Editing a minibinder against a DUF3368 protein

The starting design is a 76-residue minibinder with three helices and a short strand. Its target is a DUF3368 domain-containing protein from Methanospirillum.

Target sequence: MDLLSIIKKICGQIIVPKAVIEELKTGGDQGVDVPDLSLYDWIEVKEPLATSAVSLIQDLGRGETEVLLLALESPGSFVILDDNLARVYAELNSIPVIGTCGLLLKAKSDGLLPQVSPILDKLEKKGFFISPEFKQLVIRMAHE

Starting binder: QSFPEDILAAIAKGGALLRINGEPSEEDIEEAKRALANFAKNLIREGRIRNEATLESLRDFLDEDTYREIVRLFRQ

This is the structural model for those sequences.
């Protein structure tokens, strides 16, 4: 089972901000194929209705800002955020938050993902930062 | 060809939403307007708004009375 199908089973539908997709396309230079998310009817690409309010949060990236604005529009949703300041803003406004590592631990606990460690290694190669101490905690929580 | 990992890495960097419900209703949109106003007030209370011009973007989504209330809070 591939990683995206695992996320589907945990969450149902995910909403990815347009800014995050645009970053993917920009980072897909040098002939690297950029995934076509239209192939996945459970992945939705959206802009927030209050798109002009992106400038309100000057100390976040556009992706995190759009996630927060979309969450305000979508009661009952969780946000996936790993940026510390973005998590603070979510918590200040009672928006439920899960980190990438928490999502992976949930997937393993649900029997959908055989191992977390290889995914963490691949994410680190893609620029995801995790402190060595926290990475070891996550691996221990996964019983690996 | 690390396609699923590239998407997860992008989500990890920029975020995503896990949404259970369908399209927002008119009631959800009105609640979203209140939530945006409260979010702006929280940013003001936390000292994260440096100048009043930053608040002008709210006029595209919030009614004028609500916008002016937020500006009054900022000016305190």
């Amino acid at each position: 089972m591939d990683l995206l199908s695992i996320i589907k089973k945990i969450c149902g539908q995910i909403i990815v901000p347009k800014a995050v997709i645009e970053e993917l396309k920009t980072g897909g230079d040098q002939g690297v194929d950029v995934p076509d998310l239209s192939l996945y009817d459970w992945i939705e690409v959206k802009e927030p209705l209050a798109t002009s309010a992106v400038s309100l949060i000057q100390d976040l990236g556009r992706g995190e800002t759009e996630v927060l604005l979309l969450a305000l529009e979508s009661p009952g949703s969780f946000v996936i955020l790993d940026d510390n300041l973005a998590r603070v803003y979510a918590e200040l406004n009672s928006i439920p938050v899960i980190g990438t590592c928490g999502l992976l631990l949930k997937a393993k606990s649900d029997g959908l993902l055989p191992q977390v460690s290889p995914i963490l290694d691949k994410l680190e190669k893609k620029g995801f930062f995790i402190s060595p101490e926290f990475k070891q905690l996550v691996i221990r929580m996964a019983h690996e | 060809q690390s396609f699923p990992e590239d998407i997860l890495a992008a989500i990890a960097k920029g975020g995503a939403l896990l949404r259970i419900n369908g399209e927002p209703s008119e009631e959800d949109i009105e609640e979203a307007k209140r939530a945006l106003a409260n979010f702006a007030k929280n940013l003001i209370r936390e000292g994260r708004i440096r100048n009043e011009a930053t608040l002008e973007s709210l006029r595209d989504f919030l009614d004028e009375d609500t916008y002016r209330e937020i500006v009054r809070l900022f000016r305190q």

All structures and binding effects here are computed predictions, and none has been measured.

Binder helix 1 rests on a hydrophobic target surface that includes Leu3, Ile80 and Leu123, with salt bridges to Lys122 and Lys126. The binder's strand forms backbone hydrogen bonds with the target's Ile15, Phe78 and Ile80, while helices 2 and 3 cover the target's Leu56, Leu72 and Tyr89. Every edit is made on the binder, and each design is built from and compared with the baseline, the best design so far.

1. Q: What happens with A12Y, L17E, R19L and L58E together?

A: A large loss of affinity is predicted, and the design cannot be placed reliably. In the baseline, binder Leu17 lies against the target's Val67, Leu70, Ala71 and Val79, and binder Leu58 against target Leu56. Burying glutamates there is probably costly, though no edit is tested alone.

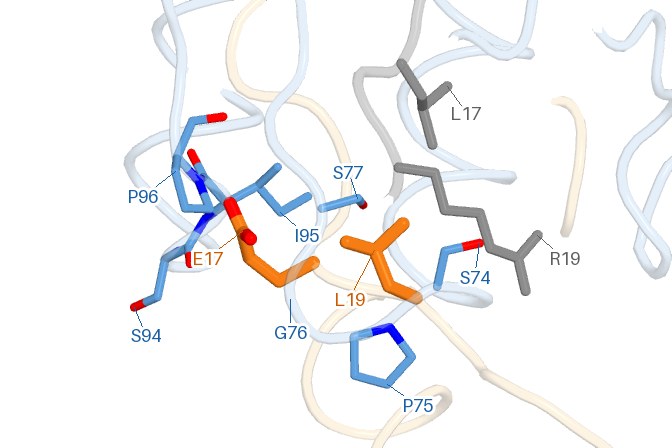
L17E and R19L, with designs superimposed, near target Ser74, Pro75 and Ser77 (old side chains gray, new ones orange, target residues blue). Here and below, any dashes link polar atoms that lie close in one sampled model; the text follows the consensus of the predictions, so the two can differ.

2. Q: How does A12M in helix 1 fare?

A: Predicted affinity is about unchanged, so the baseline stays. Alanine touches the target's Thr100 and Phe128, whereas methionine reaches Ile80, Thr100 and Leu103. The site seems to accept a longer, flexible side chain without rewarding it.

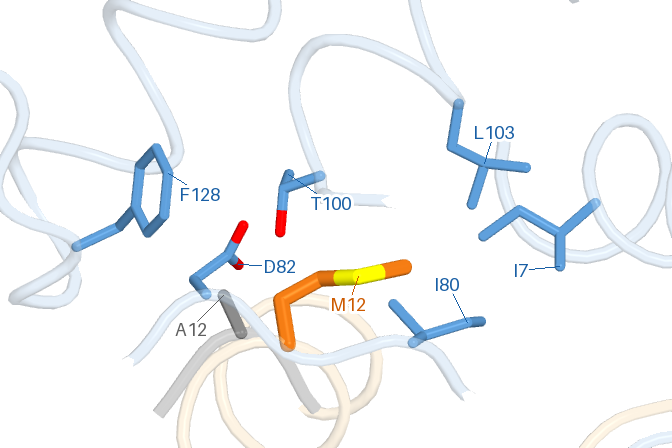
A12M beside target Ile80, Thr100, Leu103 and Phe128.

3. Q: What do E5F and R50K do?

A: The design scores level with the baseline and is not kept. Binder Phe5 exchanges the salt bridge to target Lys122 for packing against Leu3, Ile119 and Lys122, perhaps an even trade. Binder position 50 has little target contact either way.

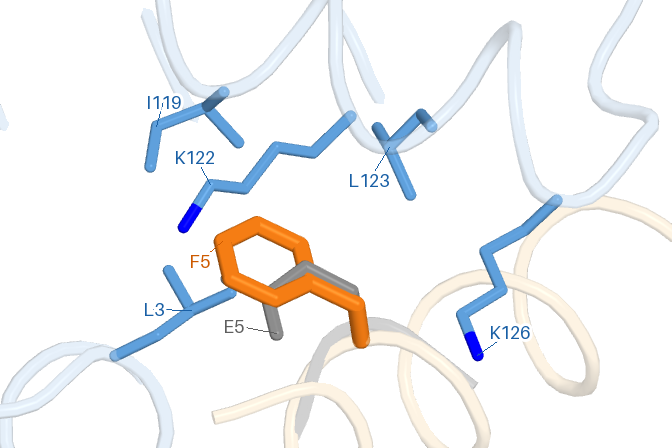
E5F beside target Leu3, Ile119 and Lys122.

4. Q: What follows from R19K and A32L?

A: This is a poorer predicted binder, with an uncertain placement. Lysine preserves binder Arg19's positive charge near target Lys46. Binder Ala32 only grazes the target's Leu72 and Glu73, but leucine may need more room than helix 2 has there.

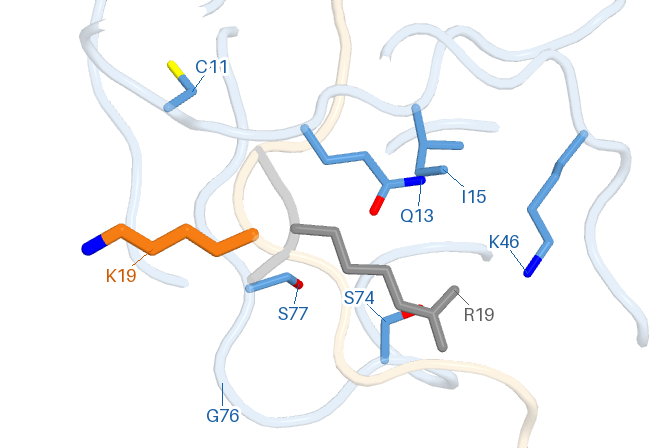
R19K near target Gln13, Ile15 and Lys46.

5. Q: How do P4R, K13F, F39S and R50F compare?

A: They are expected to reduce affinity, and no dependable complex emerges. Three positions are peripheral, but binder Phe39 sits among the target's Ile57, Leu72, Tyr89 and Asn93. Replacing that ring with a small, polar serine is a plausible cause.

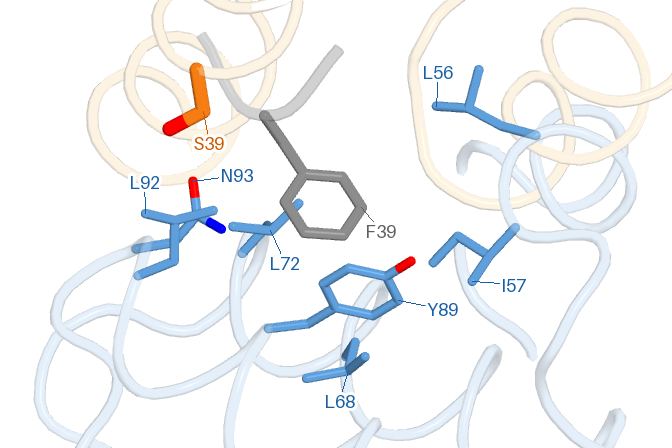
F39S, with designs superimposed, near target Ile57, Leu72 and Tyr89.

6. Q: What about A16E, A32S, F39L and L55A?

A: The design is expected to be a weaker binder, and its position is unresolved. Binder Ala16 pairs through its backbone with target Ile80, so glutamate would bring charge into hydrophobic surroundings. Removing the ring of binder Phe39 may also contribute.

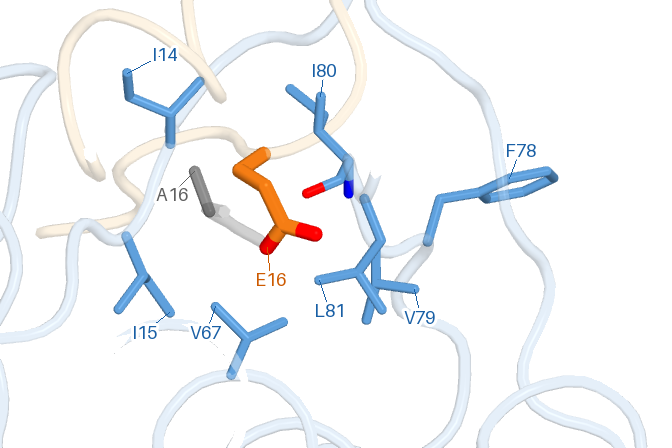
A16E, with designs superimposed, near target Val67, Val79 and Ile80.

7. Q: How does L18V in the strand fare?

A: It is expected to enhance affinity and becomes the baseline. Valine retains the packing on the target's Cys11, Phe78 and Ile80 and the backbone bond to Phe78, giving up only Ile14. Its compact, beta-branched shape suits strands and may fit more comfortably.

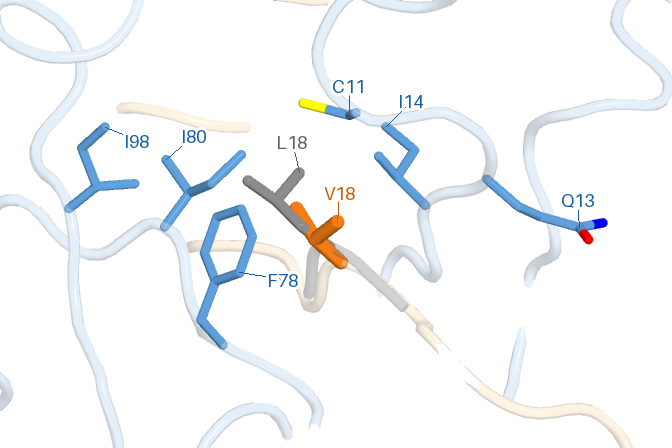
L18V beside target Cys11, Ile14, Phe78 and Ile80.

8. Q: What comes of I7H, L8M, V18G and D60Q?

A: Predicted affinity hardly moves, and the baseline stays. Binder Gly18 keeps its backbone bond but loses its packing. In possible compensation, binder His7 hydrogen-bonds to target Asp33, and binder Met8 reaches target Leu103 and Leu104. Binder Gln60 preserves the hydrogen bond to target Ser52.

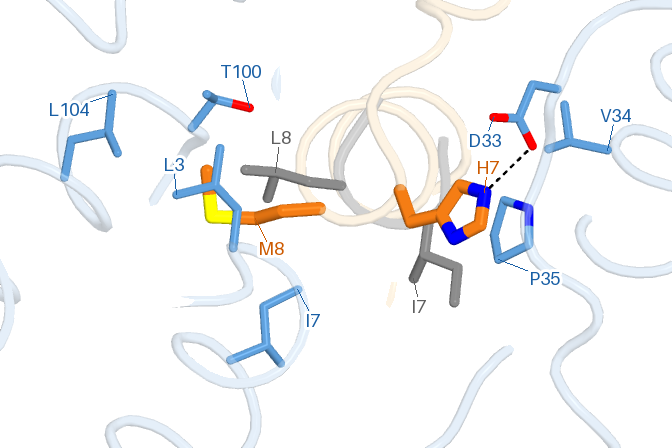
L8M and I7H near target Leu3, Asp33, Pro35 and Leu104.

9. Q: What do E31K and A32L in helix 2 do?

A: The design scores far below the baseline and has no trustworthy pose. Binder Glu31 only brushes target Pro75, while binder Ala32 rests against target Glu73. Both designs containing A32L lose ground, which suggests crowding, although neither isolates it.

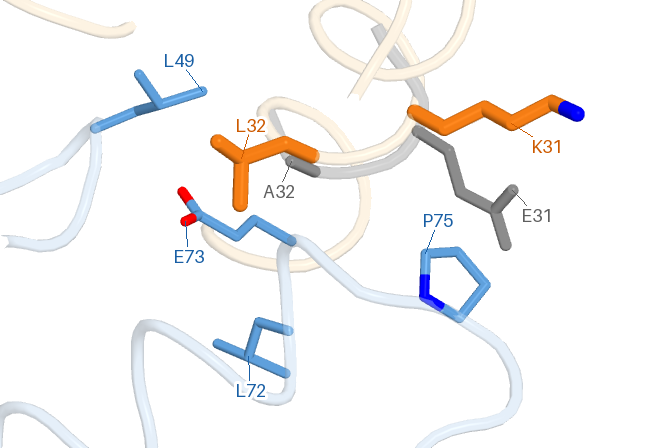
A32L and E31K near target Leu72, Glu73 and Pro75.

10. Q: What happens when the strand takes L17V and V18L?

A: The result is a predicted loss. Both backbone pairings survive, binder Val17 still meets the target's Leu70 and Ala71, and binder Leu18 regains target Ile14. The contacts explain little, but undoing L18V is the likelier cause, given design 7.

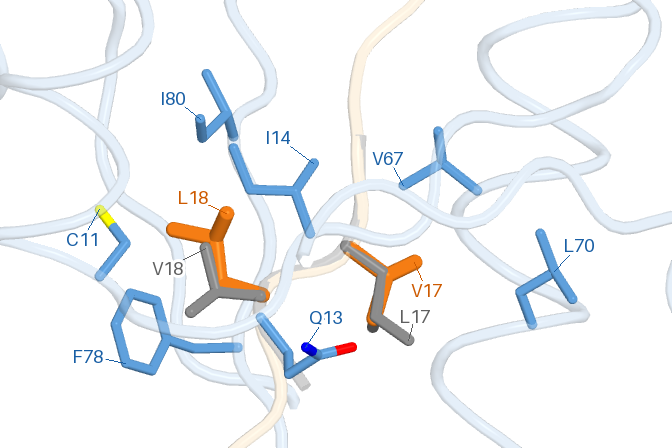
L17V and V18L near target Ile14, Val67, Leu70 and Phe78.

11. Q: How do E23F and L43F fare?

A: This is a much poorer predicted binder, without a credible placement. E23F removes a like-charge pairing with target Glu44, which might be expected to help. Binder Leu43, however, fits between the target's Leu56 and Tyr89, where a rigid ring may be too bulky.

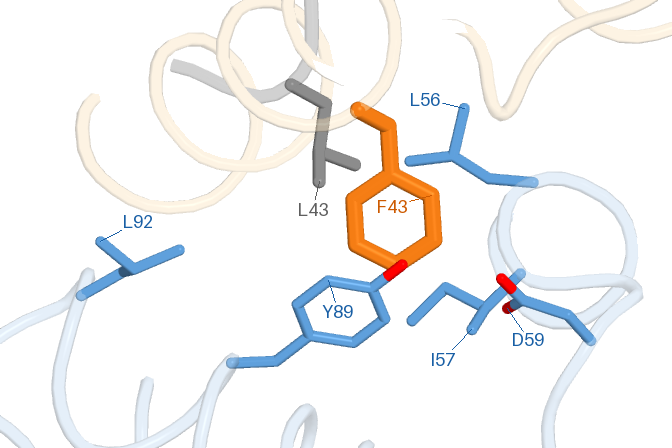
L43F near target Leu56, Ile57 and Tyr89.

12. Q: What follows from A9W and A35R?

A: They give a predicted gain and are carried forward. Binder Ala9 scarcely reaches the target, whereas tryptophan covers Leu24, Val34 and Lys126 and hydrogen-bonds to the Lys126 backbone. Binder Arg35 keeps alanine's contact with target Leu72 and adds hydrogen bonds to the backbone of Ala71 and Leu72. Either could supply the benefit.

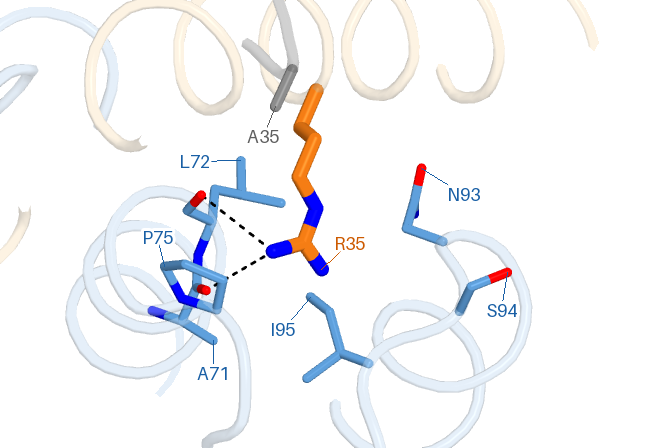
A35R beside target Ala71 and Leu72.

13. Q: What about E5D and L36A?

A: They are expected to reduce affinity sharply, and the pose becomes unreliable. Aspartate may reach target Lys122 less easily, but design 3 tolerates losing that salt bridge. Suspicion therefore leans toward shortening binder Leu36, which lies against target Leu72 and may also support the binder's fold.

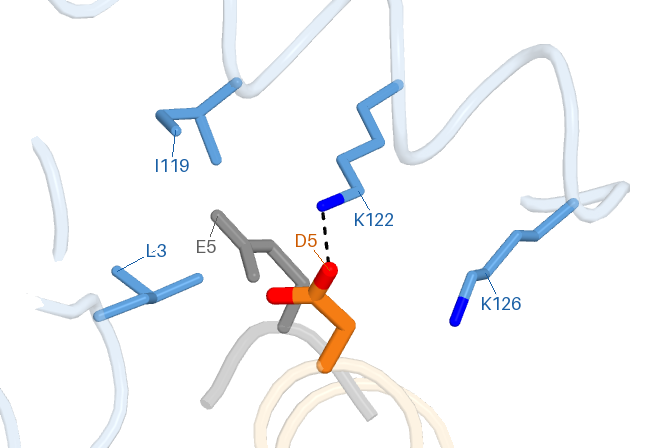
E5D near target Leu3, Ile119 and Lys122.

14. Q: How do A16Y, N38D, N42D and L43Y compare?

A: The design is expected to be a far weaker binder and cannot be confidently positioned. Tyrosines may crowd the strand pairing at target Ile80 and the space beside target Leu56 and Tyr89. The aspartates add charge near target Asn93, the hydrogen-bond partner of binder Asn42. These effects cannot be separated.

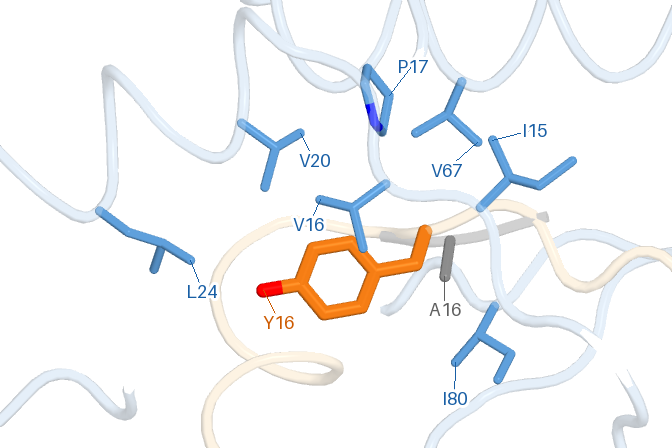
A16Y near target Val16, Val20, Leu24 and Ile80.

15. Q: What do I7L and T54R do?

A: The design scores above the baseline and replaces it. In helix 3, binder Arg54 trades threonine's contact with target Leu56 for packing and a hydrogen bond with Gln58. Binder Leu7 loses most of isoleucine's packing around target Pro35 and Leu37, so any benefit from it might reflect leucine's preference for helices.

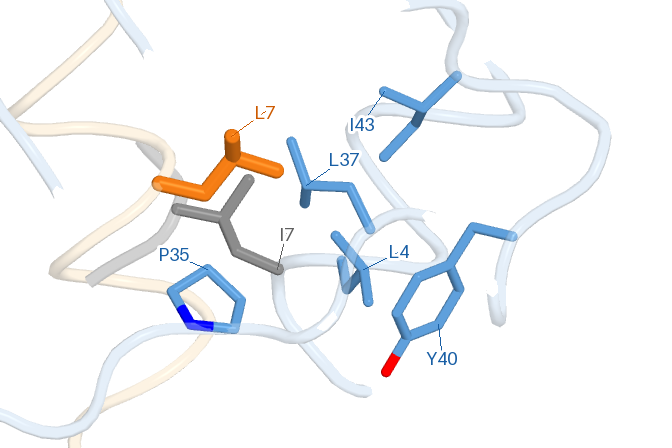
I7L near target Leu4, Pro35, Leu37 and Tyr40.

16. Q: What comes of L8V and P24V?

A: This is a poorer predicted binder. Binder Leu8 spans the target's Leu3, Thr100 and Leu123, but valine reaches only Leu123, probably leaving the site underfilled. Binder loop position 24 hardly contacts the target in either form.

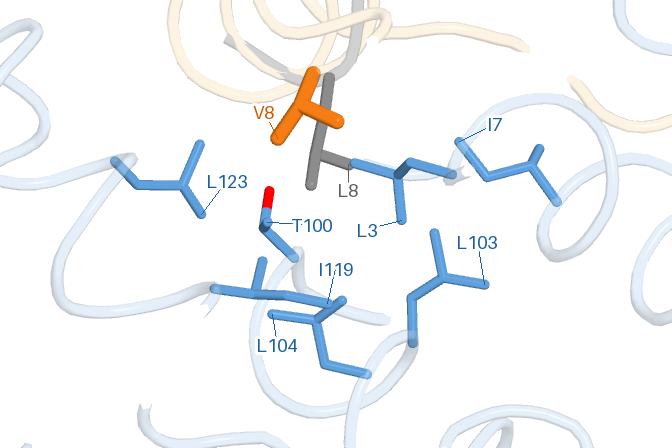
L8V near target Leu3, Thr100 and Leu123.

17. Q: How do P4A and I20P fare?

A: The design is expected to be a stronger binder, and both edits are kept. Binder Ala4 touches the target's Leu3 and Leu4 just as proline does. Binder position 20 shifts from the target's Gly76 and Phe78 to Gln13 and Ile15. Proline may steady this loop, though the contacts give no clear explanation.

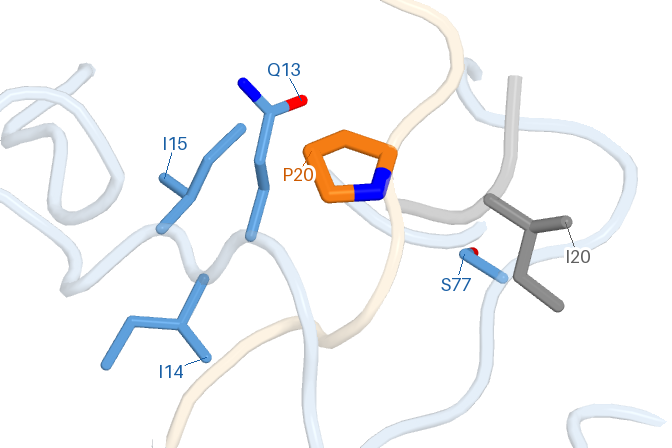
I20P, with designs superimposed, near target Gln13 and Ile15.

18. Q: What happens with L17V, R19G, N21V and E31R?

A: They bring a predicted gain and are adopted. Binder Val17 exchanges target Ser77 for Val67, and binder Arg31 only skims target Pro75. Binder Gly19 keeps its backbone bond to target Gln13, while binder Val21 leaves target Pro75 to bond through its backbone with Gln13 and pack against Gln13 and Glu44. Binder Gly22 gains backbone hydrogen bonds to target Glu44 and Lys46. Glycine at 19 may let the loop settle, but credit belongs to the group.

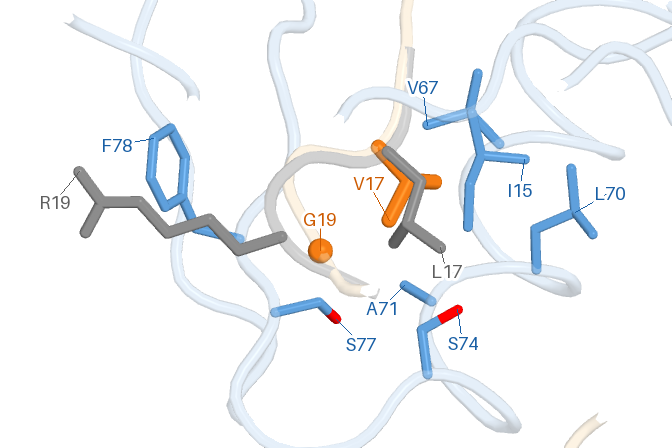
L17V and R19G near target Ile15, Val67, Leu70 and Ala71.

Design 18 is the best overall, a far better predicted binder than the start, with a confidently modelled interface. It carries P4A, I7L, A9W, L17V, L18V, R19G, I20P, N21V, E31R, A35R and T54R.

Final binder: QSFAEDLLWAIAKGGAVVGPVGEPSEEDIERAKRRLANFAKNLIREGRIRNEARLESLRDFLDEDTYREIVRLFRQ

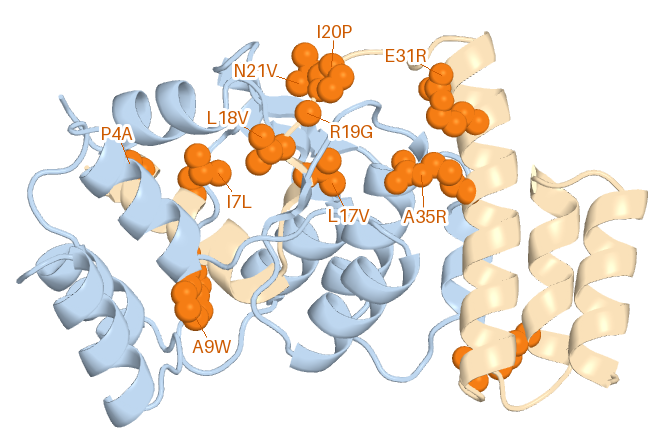
The final complex, with the target pale blue, the binder pale orange and side chains that differ from the start as orange spheres.

The predictions favor a binder strand that pairs with the target's Ile15, Phe78 and Ile80, carrying alanine at 16 and compact valines at 17 and 18, followed by a loop that hydrogen-bonds to target Gln13, Glu44 and Lys46. In helix 1, they favor a leucine-sized or longer hydrophobic side chain at 8 and tryptophan at 9, near target Leu123 and Lys126. In helix 2, binder Leu36, Phe39 and Leu43 cover the target patch formed by Ile57, Leu72 and Tyr89. Arginines at binder positions 35 and 54 add hydrogen bonds around it.

The predictions argue against negative charge at binder positions 16, 17 and 58, bulk at 16 and 32, aromatic rings at 43, and smaller side chains at 8, 36 and 39. Apart from valine at 18, these preferences are inferred from edits made in combination.